The target was a DUF3024 domain-containing protein from the unclassified Parcubacteria group.

Target sequence: MDKFIEKIEKKFKVPDRAADKVHMKAEKVHGGYLIYESRLKWDDEKEWIKIEAAKIIFRKNPEKFLIYWKRASGKWEFYAGCRSFASALNIIDKDSHGCFWG

Starting antibody Fv, numbered sequentially along each chain (H: heavy, L: light; target residues unprefixed): VH: QVQLVQSGAEVKKPGSSVKVSCKASGGSFSQFAISWVRQAPGQGLEWMGGISPILGTTNYAQKFQGRVTITADESTSTAYMELSSLRSEDTAVYYCARGGGDKGNTSRRIGTSFEIWGQGTTVTVSS VL: QSALTQPASVSASPGQSITISCTGTSSDIGGLDSVSWYQQHPGKAPKLLIFDVSKRPSGVSHRFSGSKSGNTASLTISGLQAEDEADYYCSSLDSNGELVFGTGTKVTVL

Folding the sequences together gives this model.
């Protein structure tokens, strides 16, 4: 298991009572990881949908973690850089500017 | 289809509290946030706060912090809004509302856009 | 949290198009994509017309369209009909994660 996927999925784990309808997931993408919600569609509960929340892109020299959020147009926009993966997850979790969770 | 059905009209005295219920049917309750929005007579819409049943978290508008309590009971698919220390300015129609299936919000977002609305509950505060 | 600014009223004849403005700041409408528009008939709950600036929920007429430029969002109603006579509200997240509604616009069909 990819250790960064494990950290993301642990950080954003939904309560067990909701786990059959909602999952917070990560997947590897070019240069980093995508964080998304996988859930049953609210109006019919038959179709699973994917809602992309954030990307973390790894940069080297120096090591940095670049955080992106998805605009309504579908474009990924830079939010902030930080020095650790844990800090990137905390920034996404707090969502101080309303960018990541919709 | 999803419906939100609210409790009936209330007449209250200043200084008292009111608790309005909002029962969801025809869809999942735990996956989406429920928000409360009020509208005083002849006035616009005012967001009061909301609750995420999945996370058990609340977010209150600063104006109502300390006077409003929003809760949810998953076993009955019902959300509640309690407003304390009522004044005549609190006379309004109180709506519960939630997002719909087509919007791009996650289950963690409280109070962004509302496709499904309750019928409204009139609260009158008079001496 | 300050309300978003809308014109108090707009009127036009059937078949015409109207545009309703909703003005905020660079930290809400300008910087985020969370603008919604609602229609409200007297005595009824609001109905969502537009979310995420320009998207329509299923079942909402293509006569309603949304856009933004800078700190101002706009709702356009084309082919105005008698049933479009209602109050219209915009909303947006502010920079503190609170939802803010606009001041409201009464549309009159002449």
């Amino acid at each position: 298991m990819d250790k960064f996927i494990e950290k993301i999925e642990k950080k954003f784990k939904v309560p067990d009572r909701a786990a059959d309808k909602v999952h917070m997931k990560a997947e590897k993408v070019h240069g980093g990881y995508l964080i998304y919600e996988s859930r049953l569609k609210w109006d019919d509960e038959k179709e699973w949908i994917k809602i992309e929340a954030a990307k973390i892109i790894f940069r080297k020299n120096p090591e940095k973690f670049l955080i992106y959020w998805k605009r309504a147009s579908g474009k990924w926009e830079f939010y902030a850089g930080c020095r650790s993966f844990a800090s990137a997850l905390n920034i996404i979790d707090k969502d101080s500017h309303g960018c990541f969770w919709g | 289809q999803v419906q939100l059905v609210q409790s009936g009209a209330e007449v209250k005295k200043p200084g008292s509290s009111v608790k309005v219920s909002c029962k969801a049917s025809g869809g999942s309750f735990s996956q989406f946030a429920i928000s409360w929005v009020r509208q005083a007579p002849g006035q616009g819409l005012e967001w009061m706060g909301g609750i995420s049943p999945i996370l058990g978290t609340t977010n209150y508008a600063q104006k109502f912090q300390g006077r409003v309590t929003i809760t949810a009971d998953e076993s009955t698919s019902t959300a509640y809004m309690e407003l304390s220390s009522l004044r005549s300015e609190d006379t309004a129609v109180y709506y519960c509302a939630r997002g719909g299936g087509d919007k791009g919000n996650t289950s963690r977002r409280i109070g962004t856009s509302f496709e499904i609305w309750g019928q409204g509950t009139t609260v009158t505060v008079s001496s | 949290q300050s309300a978003l600014t809308q014109p108090a009223s707009v009127s036009a004849s059937p078949g015409q198009s109207i545009t309703i403005s909703c003005t905020g700041t660079s930290s809400d409408i300008g910087g985020l994509d969370s603008v919604s528009w609602y229609q409200q008939h007297p005595g009824k709950a609001p109905k969502l017309l537009i979310f995420d600036v320009s998207k329509r929920p299923s079942g909402v007429s293509h006569r309603f369209s949304g856009s933004k430029s800078g700190n101002t969002a706009s709702l356009t109603i084309s082919g105005l009909q008698a049933e479009d006579e209602a109050d219209y509200y915009c909303s947006s997240l502010d920079s503190n994660g609170e939802l803010v509604f606009g001041t409201g616009t009464k549309v009159t069909v002449l």

Binding was never measured, and every structure and outcome here came from computational prediction.

## Round 1: H:S107D

With H:S107D in CDR-H3, predicted binding was sharply reduced, and the starting design stayed as the current lead. H:Ser107 had hydrogen-bonded to Glu37 through both backbone and side chain. The variant could not be placed reliably on the target, plausibly because aspartate brought a negative charge up against that glutamate.

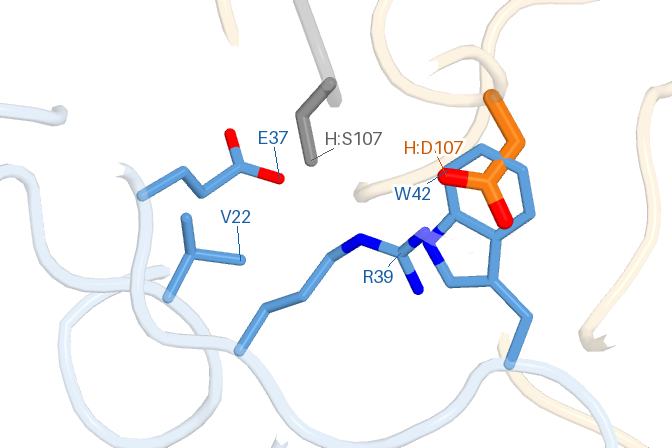
H:S107D overlaid on the earlier pose near Val22, Glu37 and Arg39, with the old side chain gray, the new one orange and target residues blue. These views use one predicted model apiece and draw its polar contacts as dashes; only those that persist from model to model count as bonds in the text.

## Round 2: H:Q31W

H:Q31W in CDR-H1 left predicted binding essentially unchanged and was not kept. Glutamine had hydrogen-bonded to the backbones of Lys21 and Leu40 and rested against Lys21 and Val22. Tryptophan retained only the Lys21 contact, suggesting that those hydrogen bonds were dispensable.

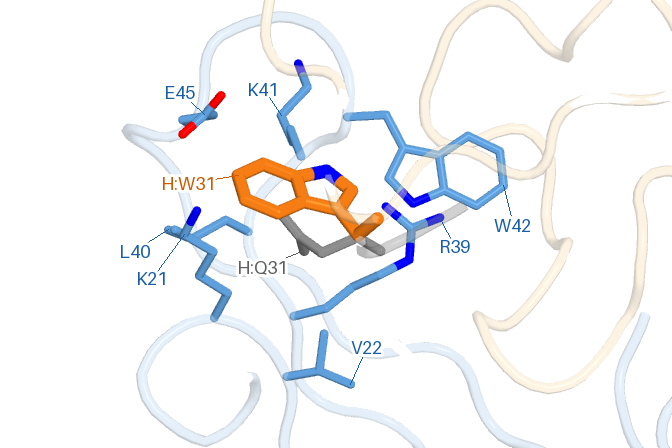
H:Q31W with Lys21, Val22 and Leu40.

## Round 3: H:I54W and H:T106L

The variant combining H:I54W in CDR-H2 with H:T106L in CDR-H3 was expected to be a weaker binder and was dropped. Tryptophan reached Pro15 and Ala18 as well as Val22 but lost isoleucine's backbone bond to Arg17. H:Thr106 had nestled among Glu37, Ile51 and Trp101, hydrogen-bonding to the Trp101 backbone, whereas leucine shifted to Glu37 and Arg39. This round could not separate the two effects.

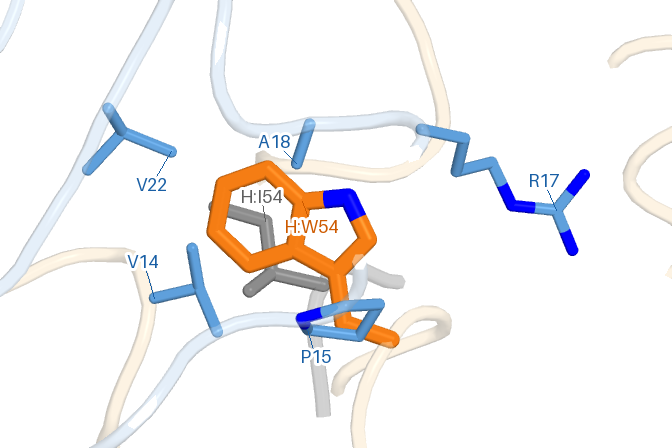
H:I54W with Pro15, Arg17, Ala18 and Val22.

## Round 4: H:N105K and L:L32Y

Predicted binding was improved by H:N105K in CDR-H3 together with L:L32Y in CDR-L1, and this became the current lead. Lysine preserved the backbone bond to Arg39 and traded a hydrogen bond to Gly102 for packing against Trp42 and Gly102. Where leucine had only grazed the target, tyrosine settled against Trp69, Tyr79, His97 and Cys99, a patch well suited to an aromatic ring. H:Asp102 also gained a salt bridge to Arg39 and contact with Trp42. Either substitution, or both, could have been responsible.

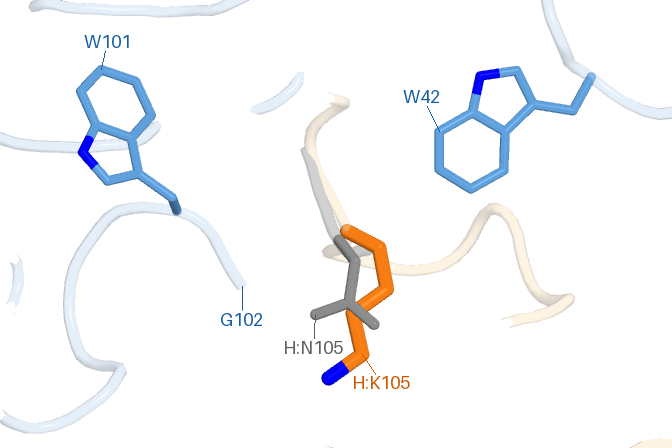
H:N105K with Trp42, Trp101 and Gly102.

## Round 5: H:F32N and H:I54S

Pairing H:F32N in CDR-H1 with H:I54S gave what was expected to be a much weaker binder, and both were discarded. H:Phe32 had leaned on Trp42, and H:Ile54 on Ala18 and Val22. No dependable pose emerged for the variant. Removing nonpolar surface was a likely cause, though neither position could be singled out.

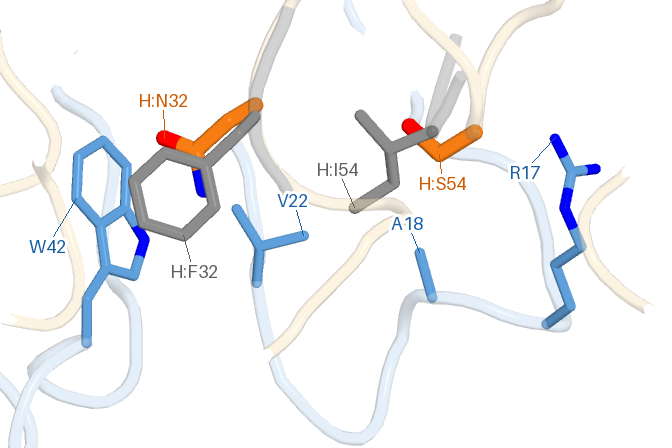
H:F32N and H:I54S overlaid on the earlier pose with Arg17, Ala18, Val22 and Trp42.

## Round 6: L:D94N

Predicted binding was about the same after L:D94N in CDR-L3, so the current lead stood. Aspartate had merely brushed Ser96 and His97, and asparagine brushed only Ser96. The charge apparently mattered little at this edge of the interface.

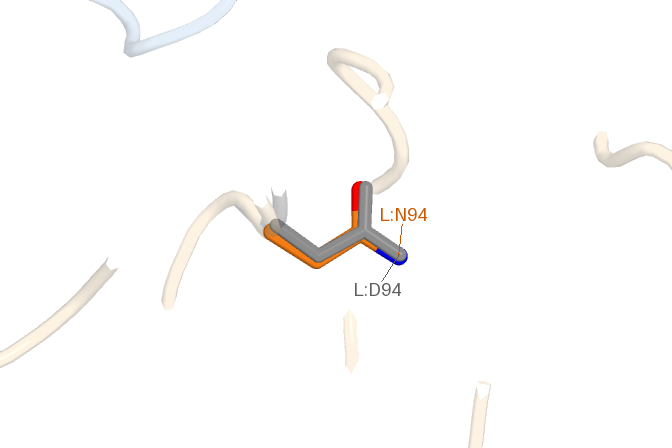
L:D94N, with no target residue near enough to be drawn.

## Round 7: H:S107V

H:S107V was expected to make a stronger binder and joined the current lead. Valine gave up serine's side-chain hydrogen bond to Glu37, retained the backbone one, and pressed against Val22 and Glu37. Taken with the aspartate result, this suggested that these target strands favored a small nonpolar group, with the backbone supplying the polar link.

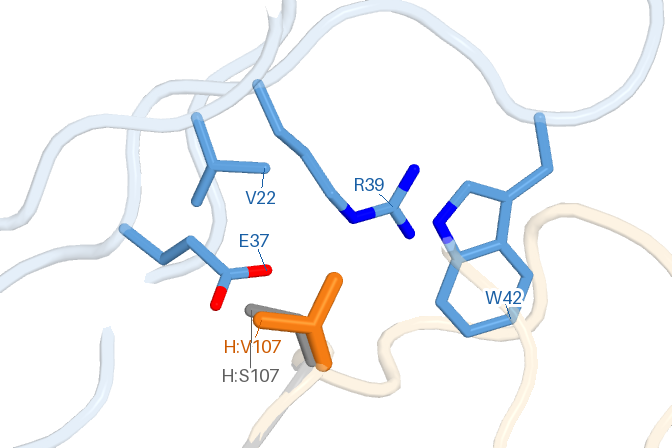
H:S107V with Val22, Glu37 and Arg39.

## Round 8: H:G101W and H:T106P

Predicted binding was greatly reduced by H:G101W plus H:T106P, both in CDR-H3, and neither was retained. Tryptophan made fuller contact with Trp42 than glycine had. Proline still touched Ile51 and Trp101 but, lacking both an amide hydrogen and a hydroxyl, made none of threonine's hydrogen bonds to Trp101. That loss, or stiffening of the loop by either substitution, could have explained the result.

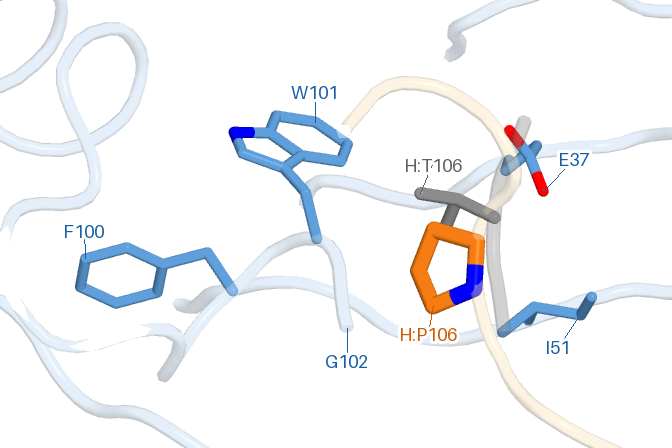
H:T106P with Glu37, Ile51 and Trp101.

## Round 9: L:L93K

L:L93K in CDR-L3 reduced predicted binding and was set aside. Leucine had lain at the fringe of Gly98, and lysine was similarly marginal to His97. These faint contacts did not explain the decline.

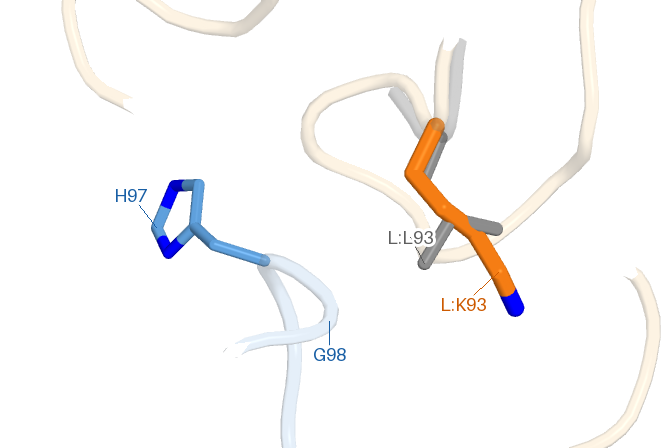
L:L93K with His97 and Gly98.

## Round 10: H:R109S

With H:R109S in CDR-H3, predicted binding was improved, giving a new current lead. Arginine had formed a salt bridge with Asp95 and lain across Trp101 and Gly102. Serine kept only the hydrogen bond to the Gly102 backbone. The contacts alone did not account for the gain, although a short polar side chain may have fitted more easily beside the target's C-terminus.

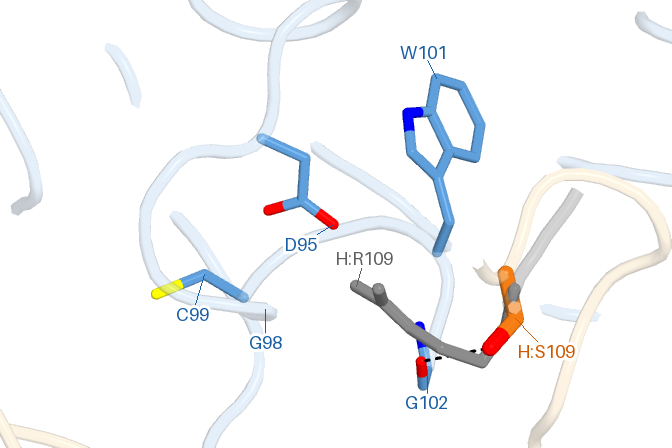
H:R109S with Asp95, Trp101 and Gly102.

## Round 11: H:S109G

The H:S109G variant was expected to be a weaker binder, so serine stayed. Glycine only skimmed Trp101 and Gly102 and lost the hydrogen bond to Gly102. Smallness alone therefore seemed insufficient: the hydroxyl probably helped, and glycine may also have loosened the loop.

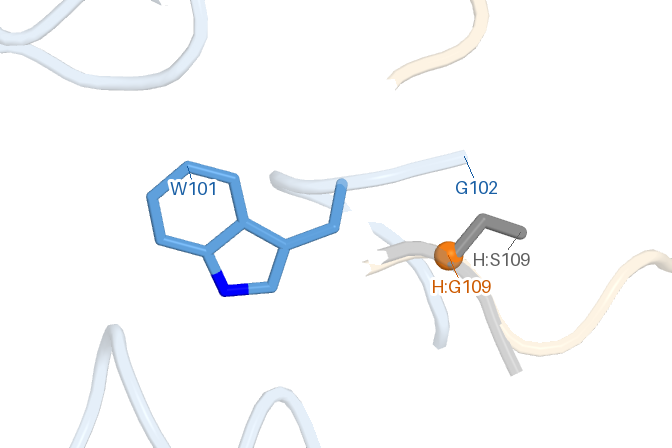
H:S109G with Trp101 and Gly102.

## Round 12: L:D33N

Predicted binding was markedly reduced by L:D33N in CDR-L1, which was rejected. Aspartate had made a salt bridge with Arg71, hydrogen-bonded to the Ala72 backbone and sat against Trp69 and Ala72. Asparagine, similar in shape but neutral, hardly reached Arg71. L:Gly31 also lost its bond to Arg71, and L:Tyr32 came away from Trp69 and Tyr79, suggesting that the charge pair had held this loop in place.

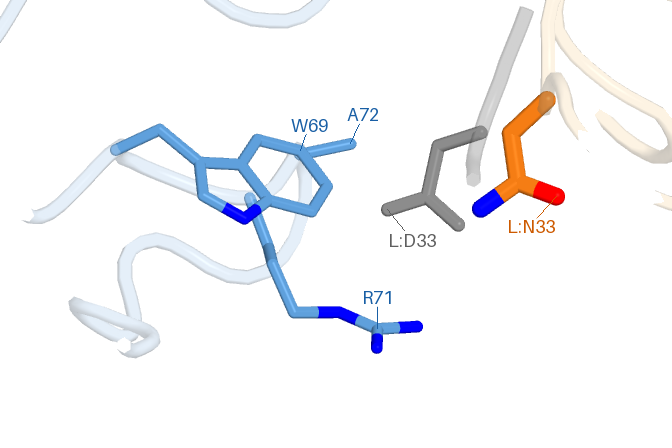
L:D33N with Trp69, Arg71 and Ala72.

## Round 13: L:L93D

L:L93D was expected to yield a far weaker binder and was not adopted. In the current lead, leucine rested against His97, whereas aspartate made no lasting target contact. H:Arg108 also lost its hold on Phe12, and L:Gly31 its bond to Arg71. Since both charges had fared worse than leucine, a nonpolar residue here may have supported the surrounding loops.

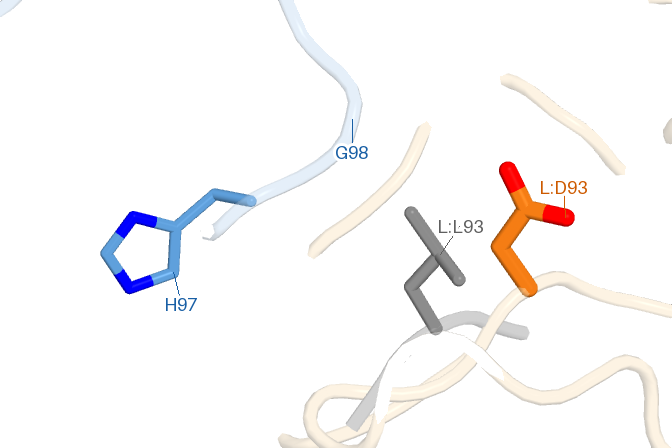
L:L93D with His97 and Gly98.

## Round 14: H:D102E

H:D102E in CDR-H3 left predicted binding roughly unchanged, and aspartate was kept. It had formed a salt bridge with Arg39, touched Lys41 and Trp42, and hydrogen-bonded to the Trp42 backbone. The longer glutamate retained only a glancing contact with Arg39, so those interactions may have contributed less than their appearance suggested.

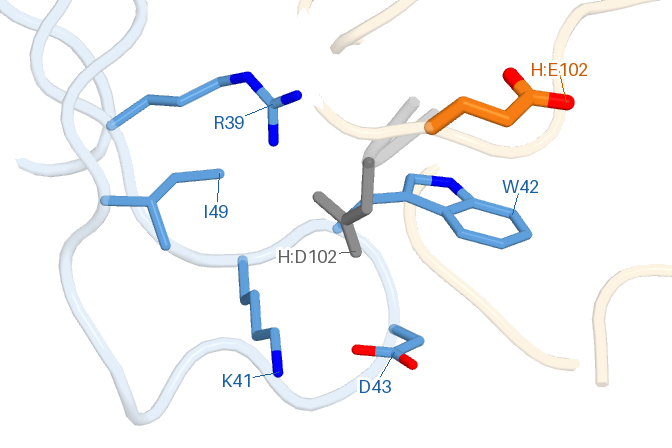
H:D102E with Arg39, Lys41 and Trp42.

## Round 15: H:I54V and H:G104S

Combining H:I54V with H:G104S in CDR-H3 made no clear difference to predicted binding, and neither was carried forward. Valine kept the backbone bond to Arg17 but no longer reached Ala18. Serine, like glycine, stayed on the margin of Ile51, Trp101 and Gly102.

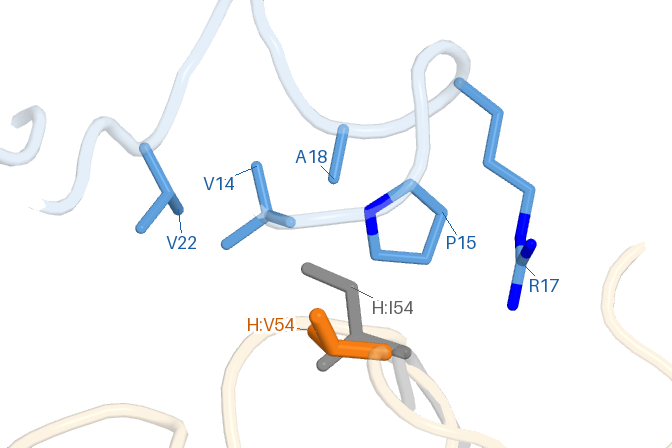
H:I54V with Arg17, Ala18 and Val22.

## Round 16: H:I54W

For H:I54W alone, predicted binding was effectively unchanged, and the current lead held. Tryptophan preserved the Arg17 bond and the Ala18 contact and added Val22. The site seemed to accept nonpolar residues of varied size. This pointed to H:T106L as the likelier problem in round 3, although the background had changed since then.

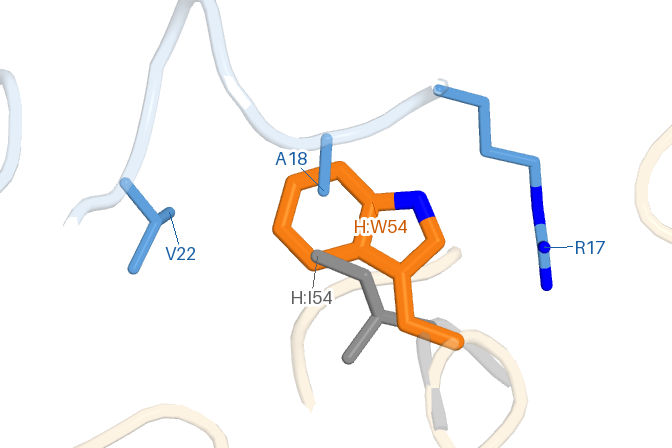
H:I54W with Arg17, Ala18 and Val22.

## Round 17: H:T112W

H:T112W in CDR-H3 reduced predicted binding and was discarded. Threonine had scarcely met Gly102, while tryptophan lay against both Gly98 and Gly102. The added contact did not explain the loss, though the bulky ring may have crowded the loop.

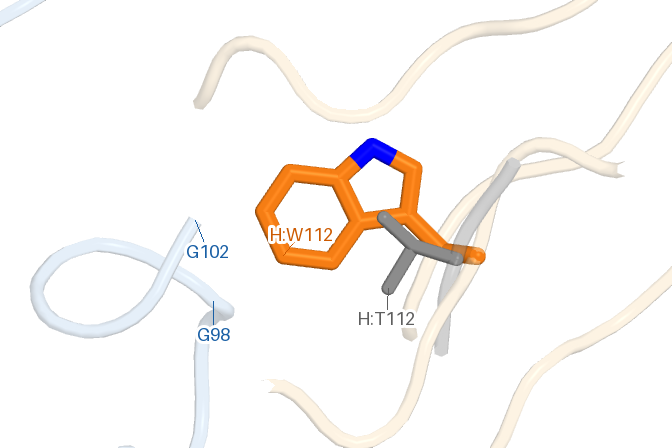
H:T112W with Gly98 and Gly102.

## Round 18: H:R108Y and L:S95K

The variant with H:R108Y in CDR-H3 and L:S95K in CDR-L3 was expected to be a weaker binder and was not kept. Tyrosine maintained arginine's contacts with Phe12 and Trp101 and added Lys13, Val14 and Met24, but forfeited the salt bridge to Asp93. Lysine, like serine, only grazed His97. The missing salt bridge was a plausible cause, although the substitutions were not tested separately.

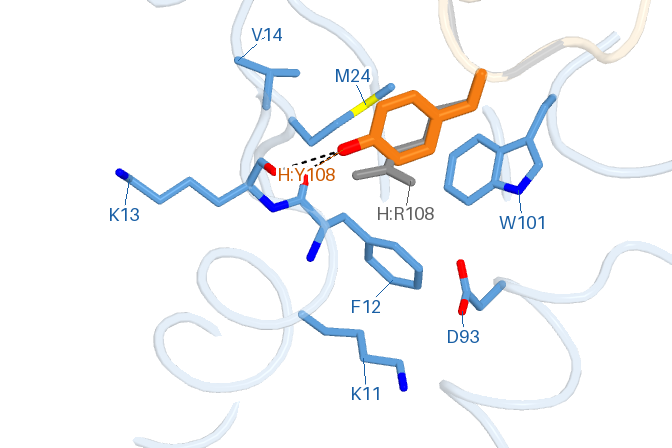
H:R108Y with Phe12, Val14, Met24, Asp93 and Trp101.

## The final design

The best design came from round 10 and carried H:N105K, H:S107V, H:R109S and L:L32Y. It had a confidently modelled interface and was expected to be a much stronger binder than the starting Fv.

Final sequences: VH: QVQLVQSGAEVKKPGSSVKVSCKASGGSFSQFAISWVRQAPGQGLEWMGGISPILGTTNYAQKFQGRVTITADESTSTAYMELSSLRSEDTAVYYCARGGGDKGKTVRSIGTSFEIWGQGTTVTVSS VL: QSALTQPASVSASPGQSITISCTGTSSDIGGYDSVSWYQQHPGKAPKLLIFDVSKRPSGVSHRFSGSKSGNTASLTISGLQAEDEADYYCSSLDSNGELVFGTGTKVTVL

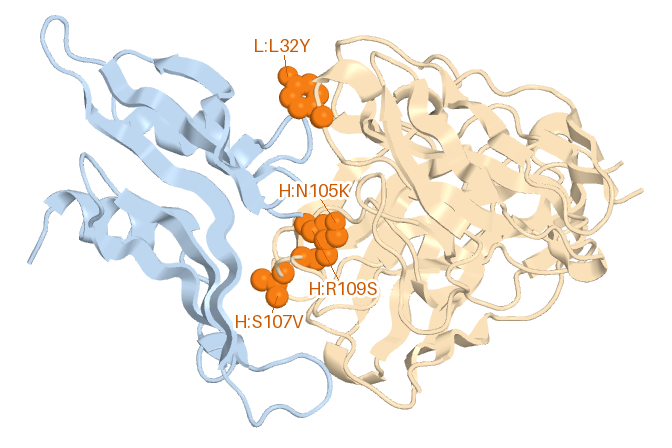
The final complex, with the target pale blue, the binder pale orange and the side chains that differ from the start as orange spheres.

## What the target favored

The predictions favored a CDR-H3 with backbone hydrogen bonds to Glu37, Arg39 and Trp101. Within it, they preferred a small nonpolar side chain at H:107 beside Val22 and a short hydrogen-bonding one at H:109 beside Gly102. Paired substitutions gave more tentative support to H:Thr106 against Trp101, H:Arg108 opposite Asp93, H:Lys105 and H:Phe32 against Trp42, and aromatic L:Tyr32 against Trp69 and Tyr79. On the light chain, the clearest preferences were for negatively charged L:Asp33 facing Arg71 and nonpolar L:Leu93 near His97.

H:31, H:102 and L:94 tolerated the replacements tried, as did H:54 when it stayed nonpolar. The predictions argued against an acid at H:107, neutralizing L:33, either charge at L:93, glycine at H:109, tryptophan at H:112 and, less certainly, leucine or proline at H:106. Extra contact from a larger side chain did not by itself improve predicted binding.